# A nanobody against an Acinetobacter colicin D immunity protein

Our target is a colicin D immunity protein domain-containing protein from Acinetobacter, possibly just one domain of it: MPPMTENQVKFFLYDSIFTIAQKLELQTDDLQCTDKSLKLFVQKIVEKNTSVGHALENFIEKYLEWFKLLEKEPTYPITQTDLDIISARDAAQQALRSAYQTL

Our starting binder is a nanobody of 117 residues: QVQLVESGGGLVQSGDSLRLSCTASGRFSGILILGWYRQAPGKRRELVADINFLGKTDYADSVKGRFTISRDNTKDTVYLQMNSLKPEDTAVYYCNAFVLSGFGSYWGKGTQVTVSS

Predicted structure:
Amino acid sequence: MPPMTENQVKFFLYDSIFTIAQKLELQTDDLQCTDKSLKLFVQKIVEKNTSVGHALENFIEKYLEWFKLLEKEPTYPITQTDLDIISARDAAQQALRSAYQTL
Amino acid sequence: QVQLVESGGGLVQSGDSLRLSCTASGRFSGILILGWYRQAPGKRRELVADINFLGKTDYADSVKGRFTISRDNTKDTVYLQMNSLKPEDTAVYYCNAFVLSGFGSYWGKGTQVTVSS
């Protein structure tokens, strides 16, 4: 699996949270790309819209499981568990997109 | 770069408790996952427990109900409360952090936990 850069990780986390927060009309002036700020805004999104907020939480969880896969040595065979992690990330991303479209 | 410092290991008897702690320091914008792995002699390193920045936890089946992971985000510190320790928990316990600012993870040097019968 190709390695992800710092910018790619920030794009998936920060951009998703920023875009949803803006669509929900939350103030985003103080949103920063730090774990504390990202967590706070996820909580604000859940409070504002539980459906999209829980879809976002699940997406982040599955994304982080995917991120852990990127550390595996390339010589190890891809297991069924690895494929299930990839599939779960894709499903969570689609569920988040579907929830976002209802806003 | 990130430095991880573990503490709290030691020699205890079966049924005892121990609390491990690990503090992250250095240059990073955030820590996405903090956790504990362990390695006994002749065995592969295995996940014990981790916790992500949203508070979601994951545990190895062998420790569920006995071990509890927690995270203090204000101190960039993770704790592992190990109750009802068994001789099979004997291992070097390593702290691990996945940071927001880069690909990959950082490892501590490890702390020995030895559980006698």

The site is mostly helical. The target offers hydrophobic side chains, including Leu13, Leu38, Val42, Ile60 and Leu64, among charged ones such as Asp35, Lys39, Glu61, Lys68 and Glu71. All three of the nanobody's binding loops, CDR1, CDR2 and CDR3, reach this surface. Residues are numbered sequentially along each chain, without an antibody numbering scheme.

Every structure and every shift in binding here comes from computation, not experiment. Each round changes the nanobody and compares it with the baseline, the best design so far.

## CDR2 and the CDR3 loop

We begin with valine in place of Leu54, a CDR2 residue lying against the target's Lys39, Val42 and Ile60. The variant is far less likely to bind, by the model, which finds no reliable placement for it. Valine is shorter and branches near the backbone, so it probably cannot reach across this patch.

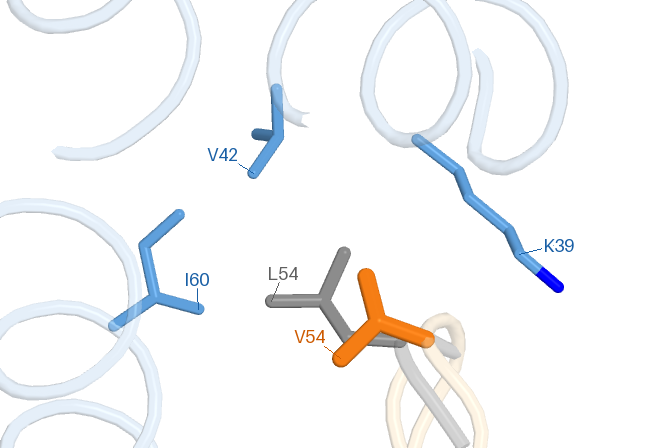
Valine in place of Leu54, overlaid on the earlier pose by target Lys39, Val42 and Ile60, with the old side chain gray, the new one orange and target residues blue. Dashes in these pictures mark polar contacts in a single prediction; some don't hold up in repeat predictions, and the text doesn't count them.

Next come threonine in place of Val99, which has no consistent target contact, and leucine in place of Ser101, which grazes the target's Glu6. The pair comes out behind in the prediction. Thr99 still finds no partner, and Leu101 only brushes target Lys10 and Cys33. The binder's Asp58 gains a salt bridge to Lys68, but its Ile31 loses a backbone hydrogen bond to Asp35, which may be part of the cost.

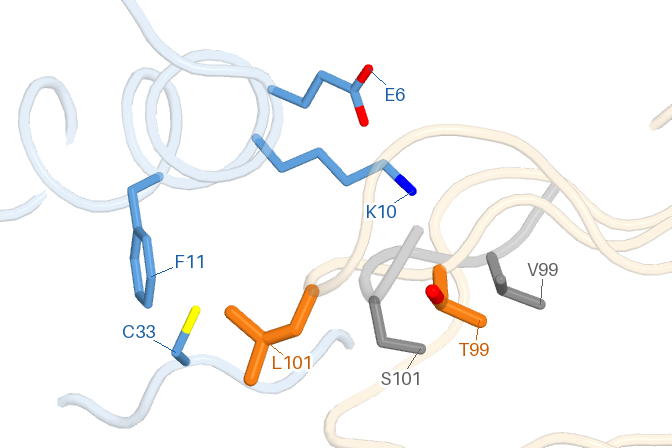
Leucine in place of Ser101 and threonine in place of Val99, with target Glu6, Lys10, Phe11 and Cys33.

Now we put asparagine in place of both Asp58 and Gly102, which lightly touch the target's Lys68 and Glu6, respectively. This is computed to be favorable, and both changes enter the baseline. Asn58 hydrogen-bonds to target Glu65, while Asn102 stays at the fringe of Glu6. An amide can donate a hydrogen bond where aspartate would repel a glutamate, a plausible explanation, though we cannot separate the two changes.

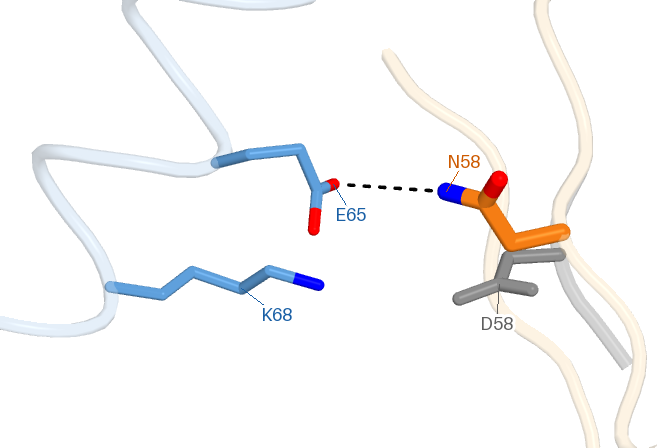
Asparagine in place of Asp58, with target Glu65 and Lys68.

## The hydrophobic middle and its edges

Take phenylalanine in place of Leu32, which rests on the target's Leu13 and Leu64, together with alanine in place of Ser101, beside its Glu6. The design ranks far lower, and its position on the target is uncertain. A rigid ring may be too bulky where leucine fits, but this round alone cannot assign blame.

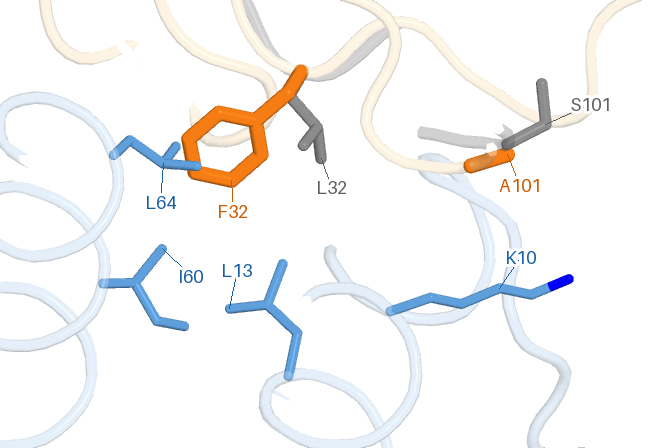
Phenylalanine in place of Leu32 and alanine in place of Ser101, overlaid on the earlier pose with target Lys10, Leu13, Ile60 and Leu64.

The following round has tyrosine in place of Phe53 and asparagine in place of Phe103. Phe53 nestles among the target's Asp35, Leu38, Lys39, Ile60 and Leu64, and Phe103 covers its Val9 and Phe67. The pair comes out far behind in the prediction, with no convincing complex. Both changes bring polar groups to largely nonpolar contacts, and either could be costly.

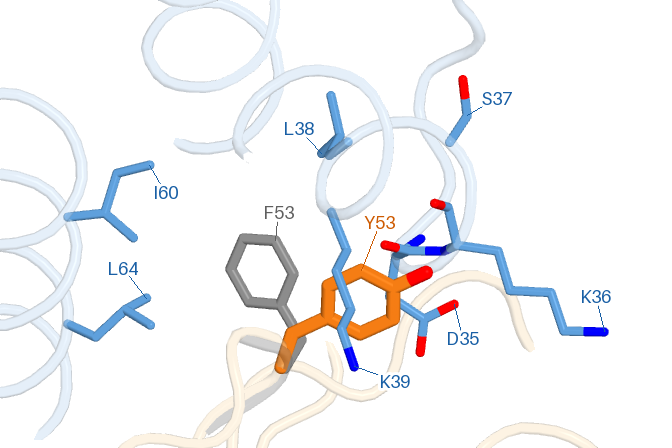
Tyrosine in place of Phe53, overlaid on the earlier pose among target Asp35, Leu38, Lys39, Ile60 and Leu64.

What about tyrosine in place of Phe103, with phenylalanine in place of Ser29? The first site faces target Val9 and Phe67, and the second skims Cys33, Thr34 and Asp35. By the model, binding is much less likely, and no arrangement is trustworthy. The added hydroxyl may be unwelcome, or the new ring may crowd CDR1.

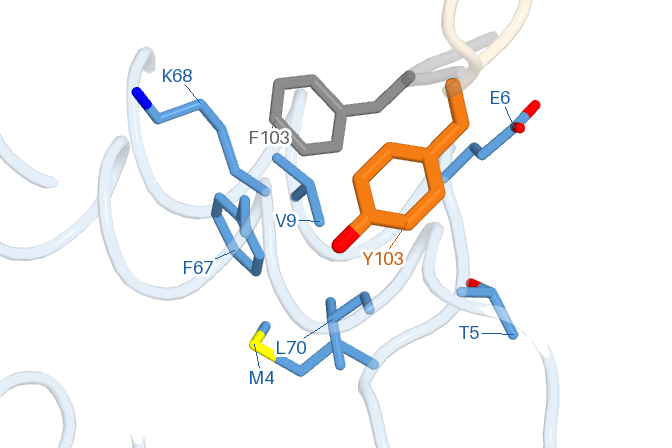
Tyrosine in place of Phe103, overlaid on the earlier pose near target Val9, Phe67 and Lys68.

We turn to leucine in place of Ile31, whose backbone hydrogen-bonds to the target's Asp35, and tyrosine in place of Phe98, which lies along its Lys68 and Glu71. The design ranks higher and becomes the baseline. Both positions keep the same partners, so the contacts do not explain the gain. Tyrosine may suit those charged neighbors, but the leucine could equally be responsible.

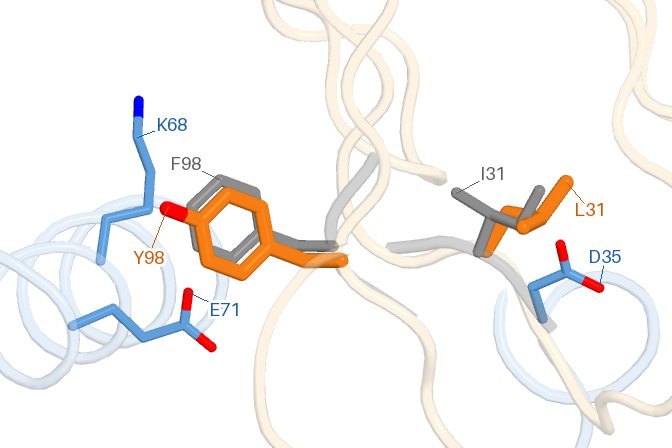
Tyrosine in place of Phe98 and leucine in place of Ile31, with target Asp35, Lys68 and Glu71.

Then we try tyrosine in place of Asp50 and tryptophan in place of Phe103. Asp50 forms a salt bridge with the target's Lys68, though it also sits near the like-charged Glu65. Phe103, in this baseline, leans on target Met4 and Thr5. The combination is computed to be strongly unfavorable and yields no dependable structure. Tyrosine cannot supply the charge pairing, and both larger side chains may be hard to accommodate.

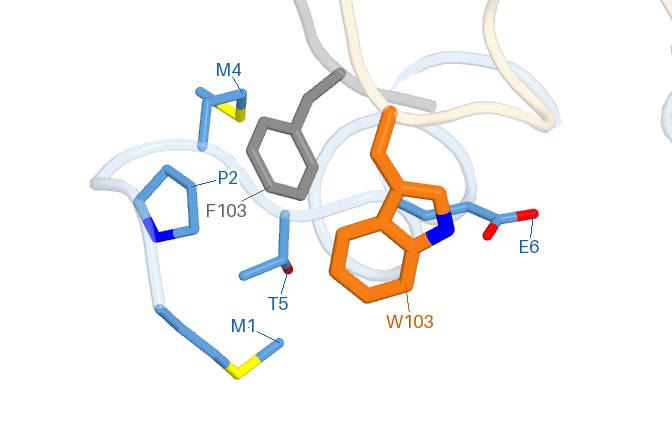
Tryptophan in place of Phe103, overlaid on the earlier pose near target Met4, Thr5 and Glu6.

Consider phenylalanine in place of Leu54, which now touches the target's Glu57 as well as Lys39, Val42 and Ile60. It ranks much lower, and the model cannot place it with assurance. With smaller valine and larger phenylalanine both faring badly, this spot appears to select for leucine's shape as well as its hydrophobicity.

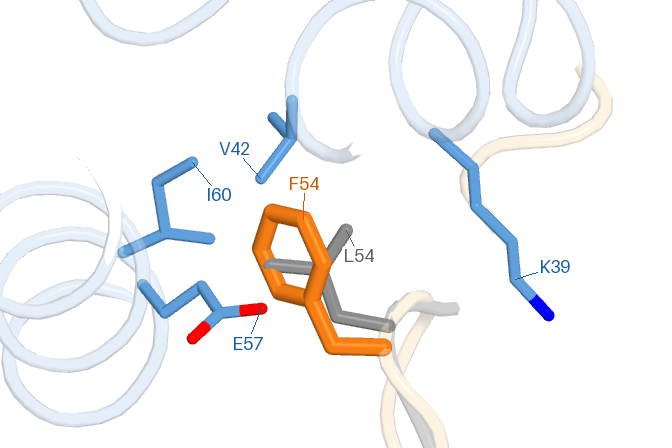
Phenylalanine in place of Leu54, overlaid on the earlier pose with target Lys39, Val42, Glu57 and Ile60.

## Around the target's Cys33 and Thr34

Here we have serine in place of Gly30, a CDR1 residue just within reach of the target's Asp35. The change comes out behind in the prediction. Ser30 presses against Thr34 and Asp35 and hydrogen-bonds to the latter's backbone, while the binder's Leu32 and Leu100 gain target Phe67 and Val9, respectively. But Leu31 loses its backbone bond to Asp35, and Leu100 leaves Cys33. A side chain here seems to unsettle the loops more than its new contacts repay.

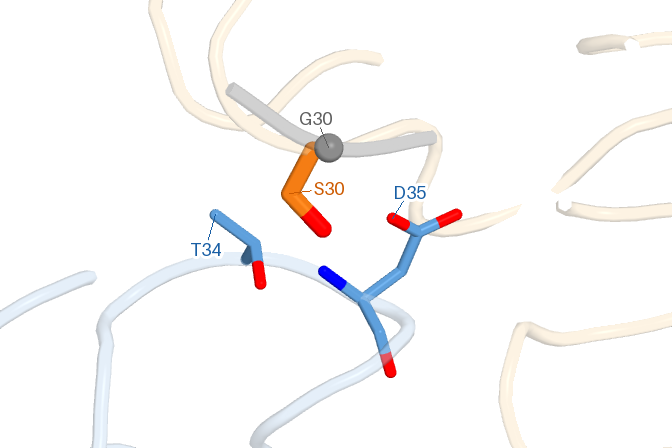
Serine in place of Gly30, with target Thr34 and Asp35.

In CDR3, we put lysine in place of Leu100, which sits on the target's Cys33 and Thr34. This variant is far less likely to bind, by the model, and has no well-defined placement. Lysine probably carries charge into a snug, partly nonpolar spot, with the target's own Lys10 nearby.

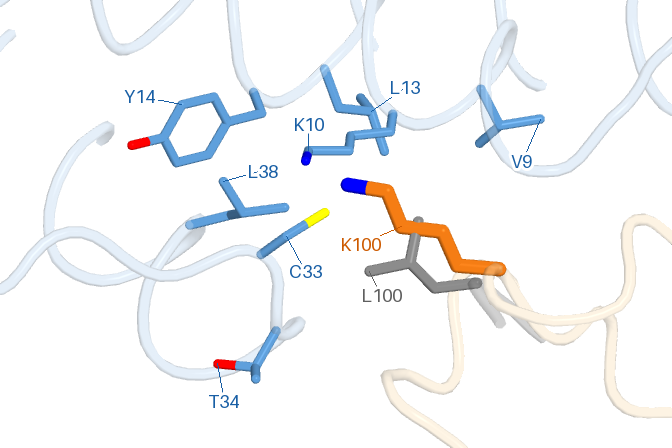
Lysine in place of Leu100, overlaid on the earlier pose near target Lys10, Leu13, Cys33 and Thr34.

Now take tyrosine in place of Leu100, at that same Cys33 and Thr34 patch, and isoleucine in place of Tyr98, beside target Lys68 and Glu71. The pair ranks far lower. Tyr100 meets target Lys10, Leu13, Cys33 and Leu38 and hydrogen-bonds to the Lys10 backbone. Ile98 trades its predecessor's partners for Phe67, and the binder's Ser105 loses its backbone bond to Glu71. Despite its new contacts, CDR3 appears to have loosened its hold on the Glu71 side.

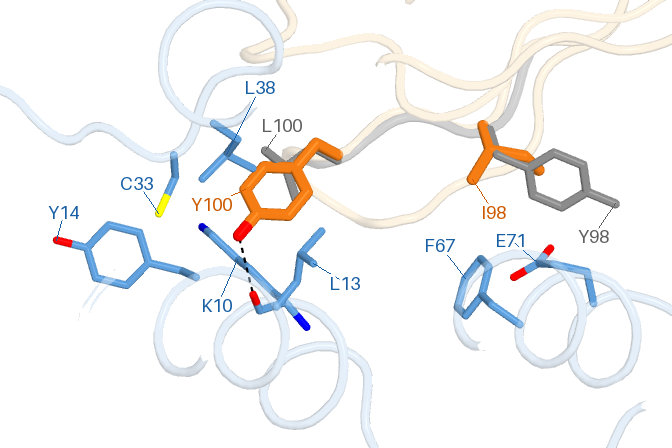
Tyrosine in place of Leu100 and isoleucine in place of Tyr98, with target Lys10, Leu13, Cys33, Leu38, Phe67 and Glu71.

## Along the helices from Lys39 to Glu71

This round combines valine in place of Leu54, at the target's Lys39, Val42, Glu57 and Ile60, with aspartate in place of Gly104, at the edge of its Glu71. It is computed to be highly unfavorable, with no credible pose. Valine alone did similar damage earlier, so we learn little about the aspartate, although it could repel Glu71.

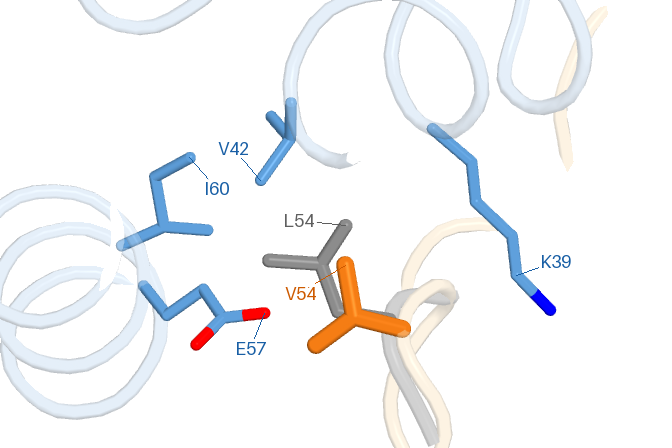
Valine in place of Leu54, overlaid on the earlier pose beside target Lys39, Val42, Glu57 and Ile60.

Next is phenylalanine in place of Ile33, which contacts the target's Leu64 and Lys68, plus histidine in place of Asn58, the hydrogen-bond partner of its Glu65. The prediction puts this design far behind and leaves its docking unresolved. Either ring might crowd this helix, and histidine may not reproduce the amide's bond.

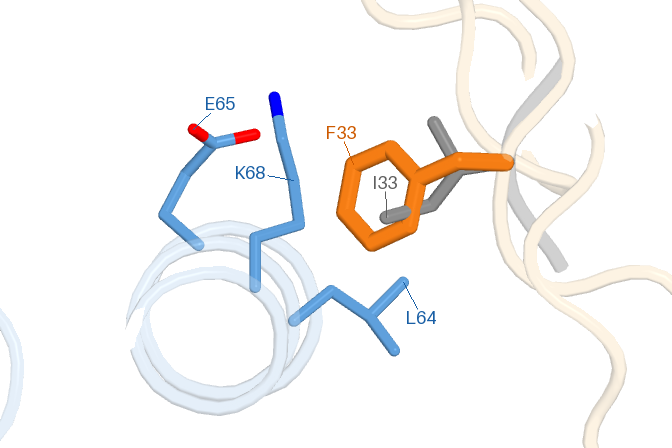
Phenylalanine in place of Ile33, overlaid on the earlier pose with target Leu64, Glu65 and Lys68.

We move to leucine in place of both Gly30 and Phe53. The glycine skirts the target's Asp35, while the ring fills the space among Asp35, Leu38, Lys39, Ile60 and Leu64. The design ranks much lower, without a reliable bound structure. Leucine may underfill the ring's space, and since even serine was costly at position 30, both changes are suspect.

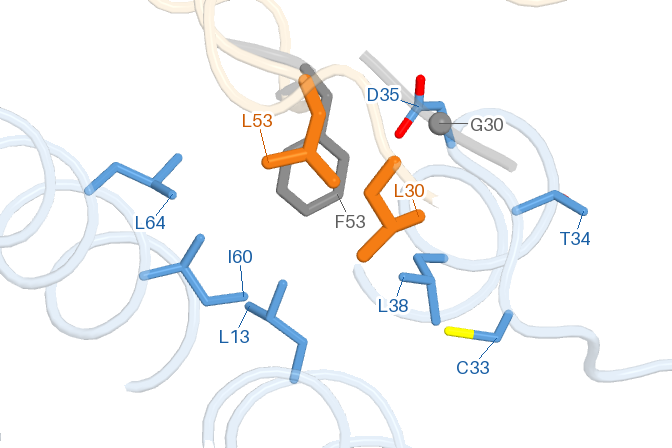
Leucine in place of Phe53 and of Gly30, with target residues including Asp35, Leu38, Ile60 and Leu64.

## CDR3 and its neighbors

Now comes alanine in place of Ser101 by itself, at a position in glancing contact with the target's Glu6. The prediction is essentially unchanged, and we keep the baseline. Alanine makes the same faint contact, so the hydroxyl seems dispensable. That points to Phe32 as the likelier problem in their earlier pairing, although the baseline was different then.

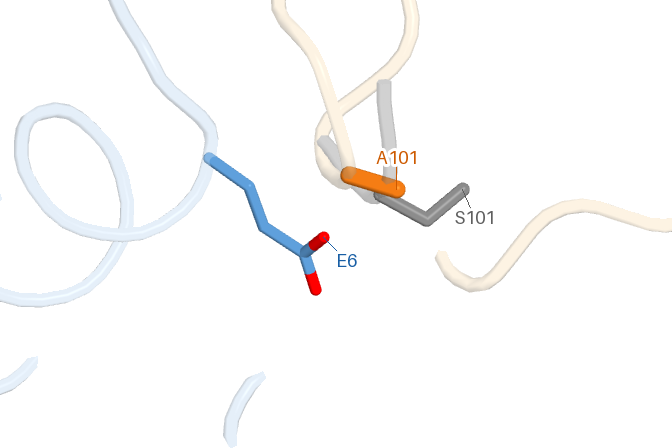
Alanine in place of Ser101, with target Glu6.

We also try tyrosine in place of Leu100 alone, over the target's Cys33 and Thr34. It is less likely to bind, by the model. The ring reaches target Lys10, Leu13, Cys33 and Leu38, with hydrogen bonds to the backbone of Lys10 and Tyr14. The binder's Ser29 gains a bond to the Cys33 backbone, but Leu31 loses its bond to Asp35, so the bulk may displace CDR1. The setback is smaller than when Ile98 came too, suggesting that isoleucine carried its own cost.

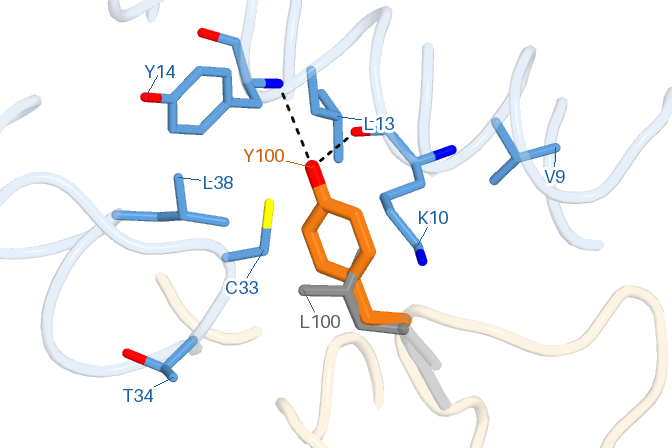
Tyrosine in place of Leu100, with target Lys10, Leu13, Tyr14, Cys33 and Leu38.

Then we have asparagine in place of Ile33, against the target's Leu64 and Lys68, and lysine in place of Ser105, which hydrogen-bonds to its Glu71 through both backbone and side chain. Together they come out far behind in the prediction. Asn33 holds no lasting contact, Lys105 only grazes Glu71, and the binder's Phe103 leaves Met4. An opposite charge apparently does not make up for the lost bonds and packing, though we cannot divide the cost.

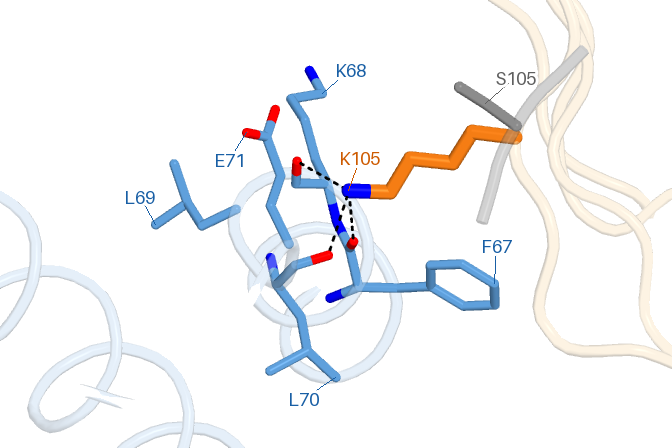
Lysine in place of Ser105, with target Phe67, Lys68 and Glu71.

Consider arginine in place of Gly104, which has only marginal contact with the target's Glu71. The change is computed to be favorable and joins the baseline. Arg104 itself remains marginal, with no salt bridge. Around it, the binder's Leu100 gains target Leu38, Asn102 settles on Glu6, and Phe103 leaves Met4 and gains Lys68. Arginine may help by reseating the loop or through longer-range attraction to Glu71.

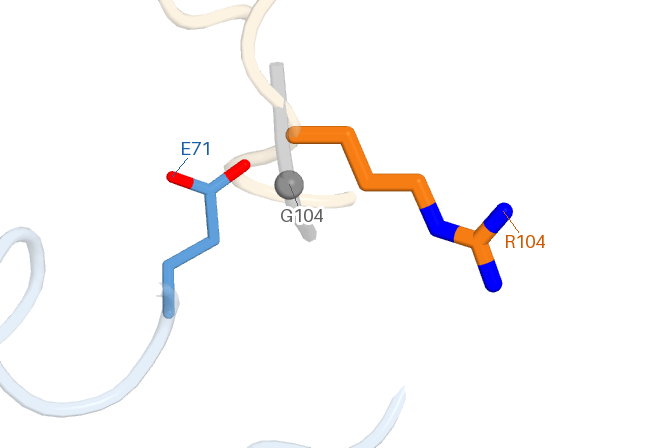
Arginine in place of Gly104, with target Glu71.

## The whole interface

That design is the best overall: QVQLVESGGGLVQSGDSLRLSCTASGRFSGLLILGWYRQAPGKRRELVADINFLGKTNYADSVKGRFTISRDNTKDTVYLQMNSLKPEDTAVYYCNAYVLSNFRSYWGKGTQVTVSS

It carries Leu31, Asn58, Tyr98, Asn102 and Arg104, ranks far higher than the start, and has a confidently predicted interface.

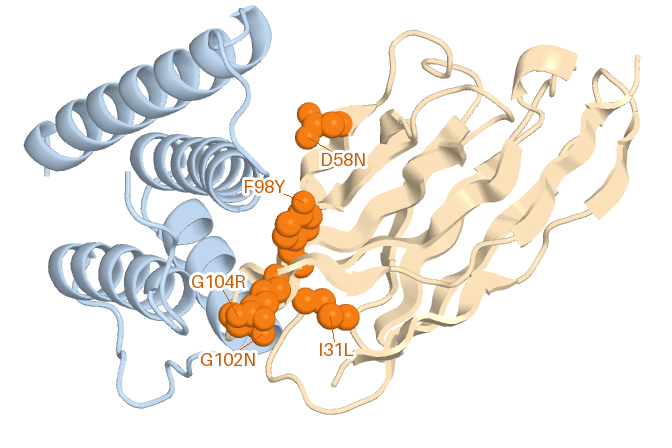
The final complex, with the target pale blue, the binder pale orange and side chains that differ from the start as orange spheres.

So what does this target want? The predictions favor a closely fitted hydrophobic center. The binder's Phe53 sits among target Leu38, Ile60 and Leu64, with Leu54 against Val42, Leu32 against Leu13, and Ile33 against Leu64 and Lys68. In CDR3, Leu100 covers the Cys33 region and Phe103 covers Val9 and Phe67. The case for leucine at 54 and 100 is clearest, because those positions were changed singly.

Around that center, the predictions favor polar partners: the binder's Asp50 for target Lys68, framework Arg71 and the Leu31 backbone for Asp35, and Ser105 for Glu71. They also favor an aromatic residue at 98, arginine at 104 and glycine at 30. The asparagines at 58 and 102 are supported only as a pair, and the bond from Asn58 to Glu65 is not evident in the final model.

They weigh against resizing the central side chains, making them polar or charged, and adding contacts at the expense of the backbone bond to the target's Asp35.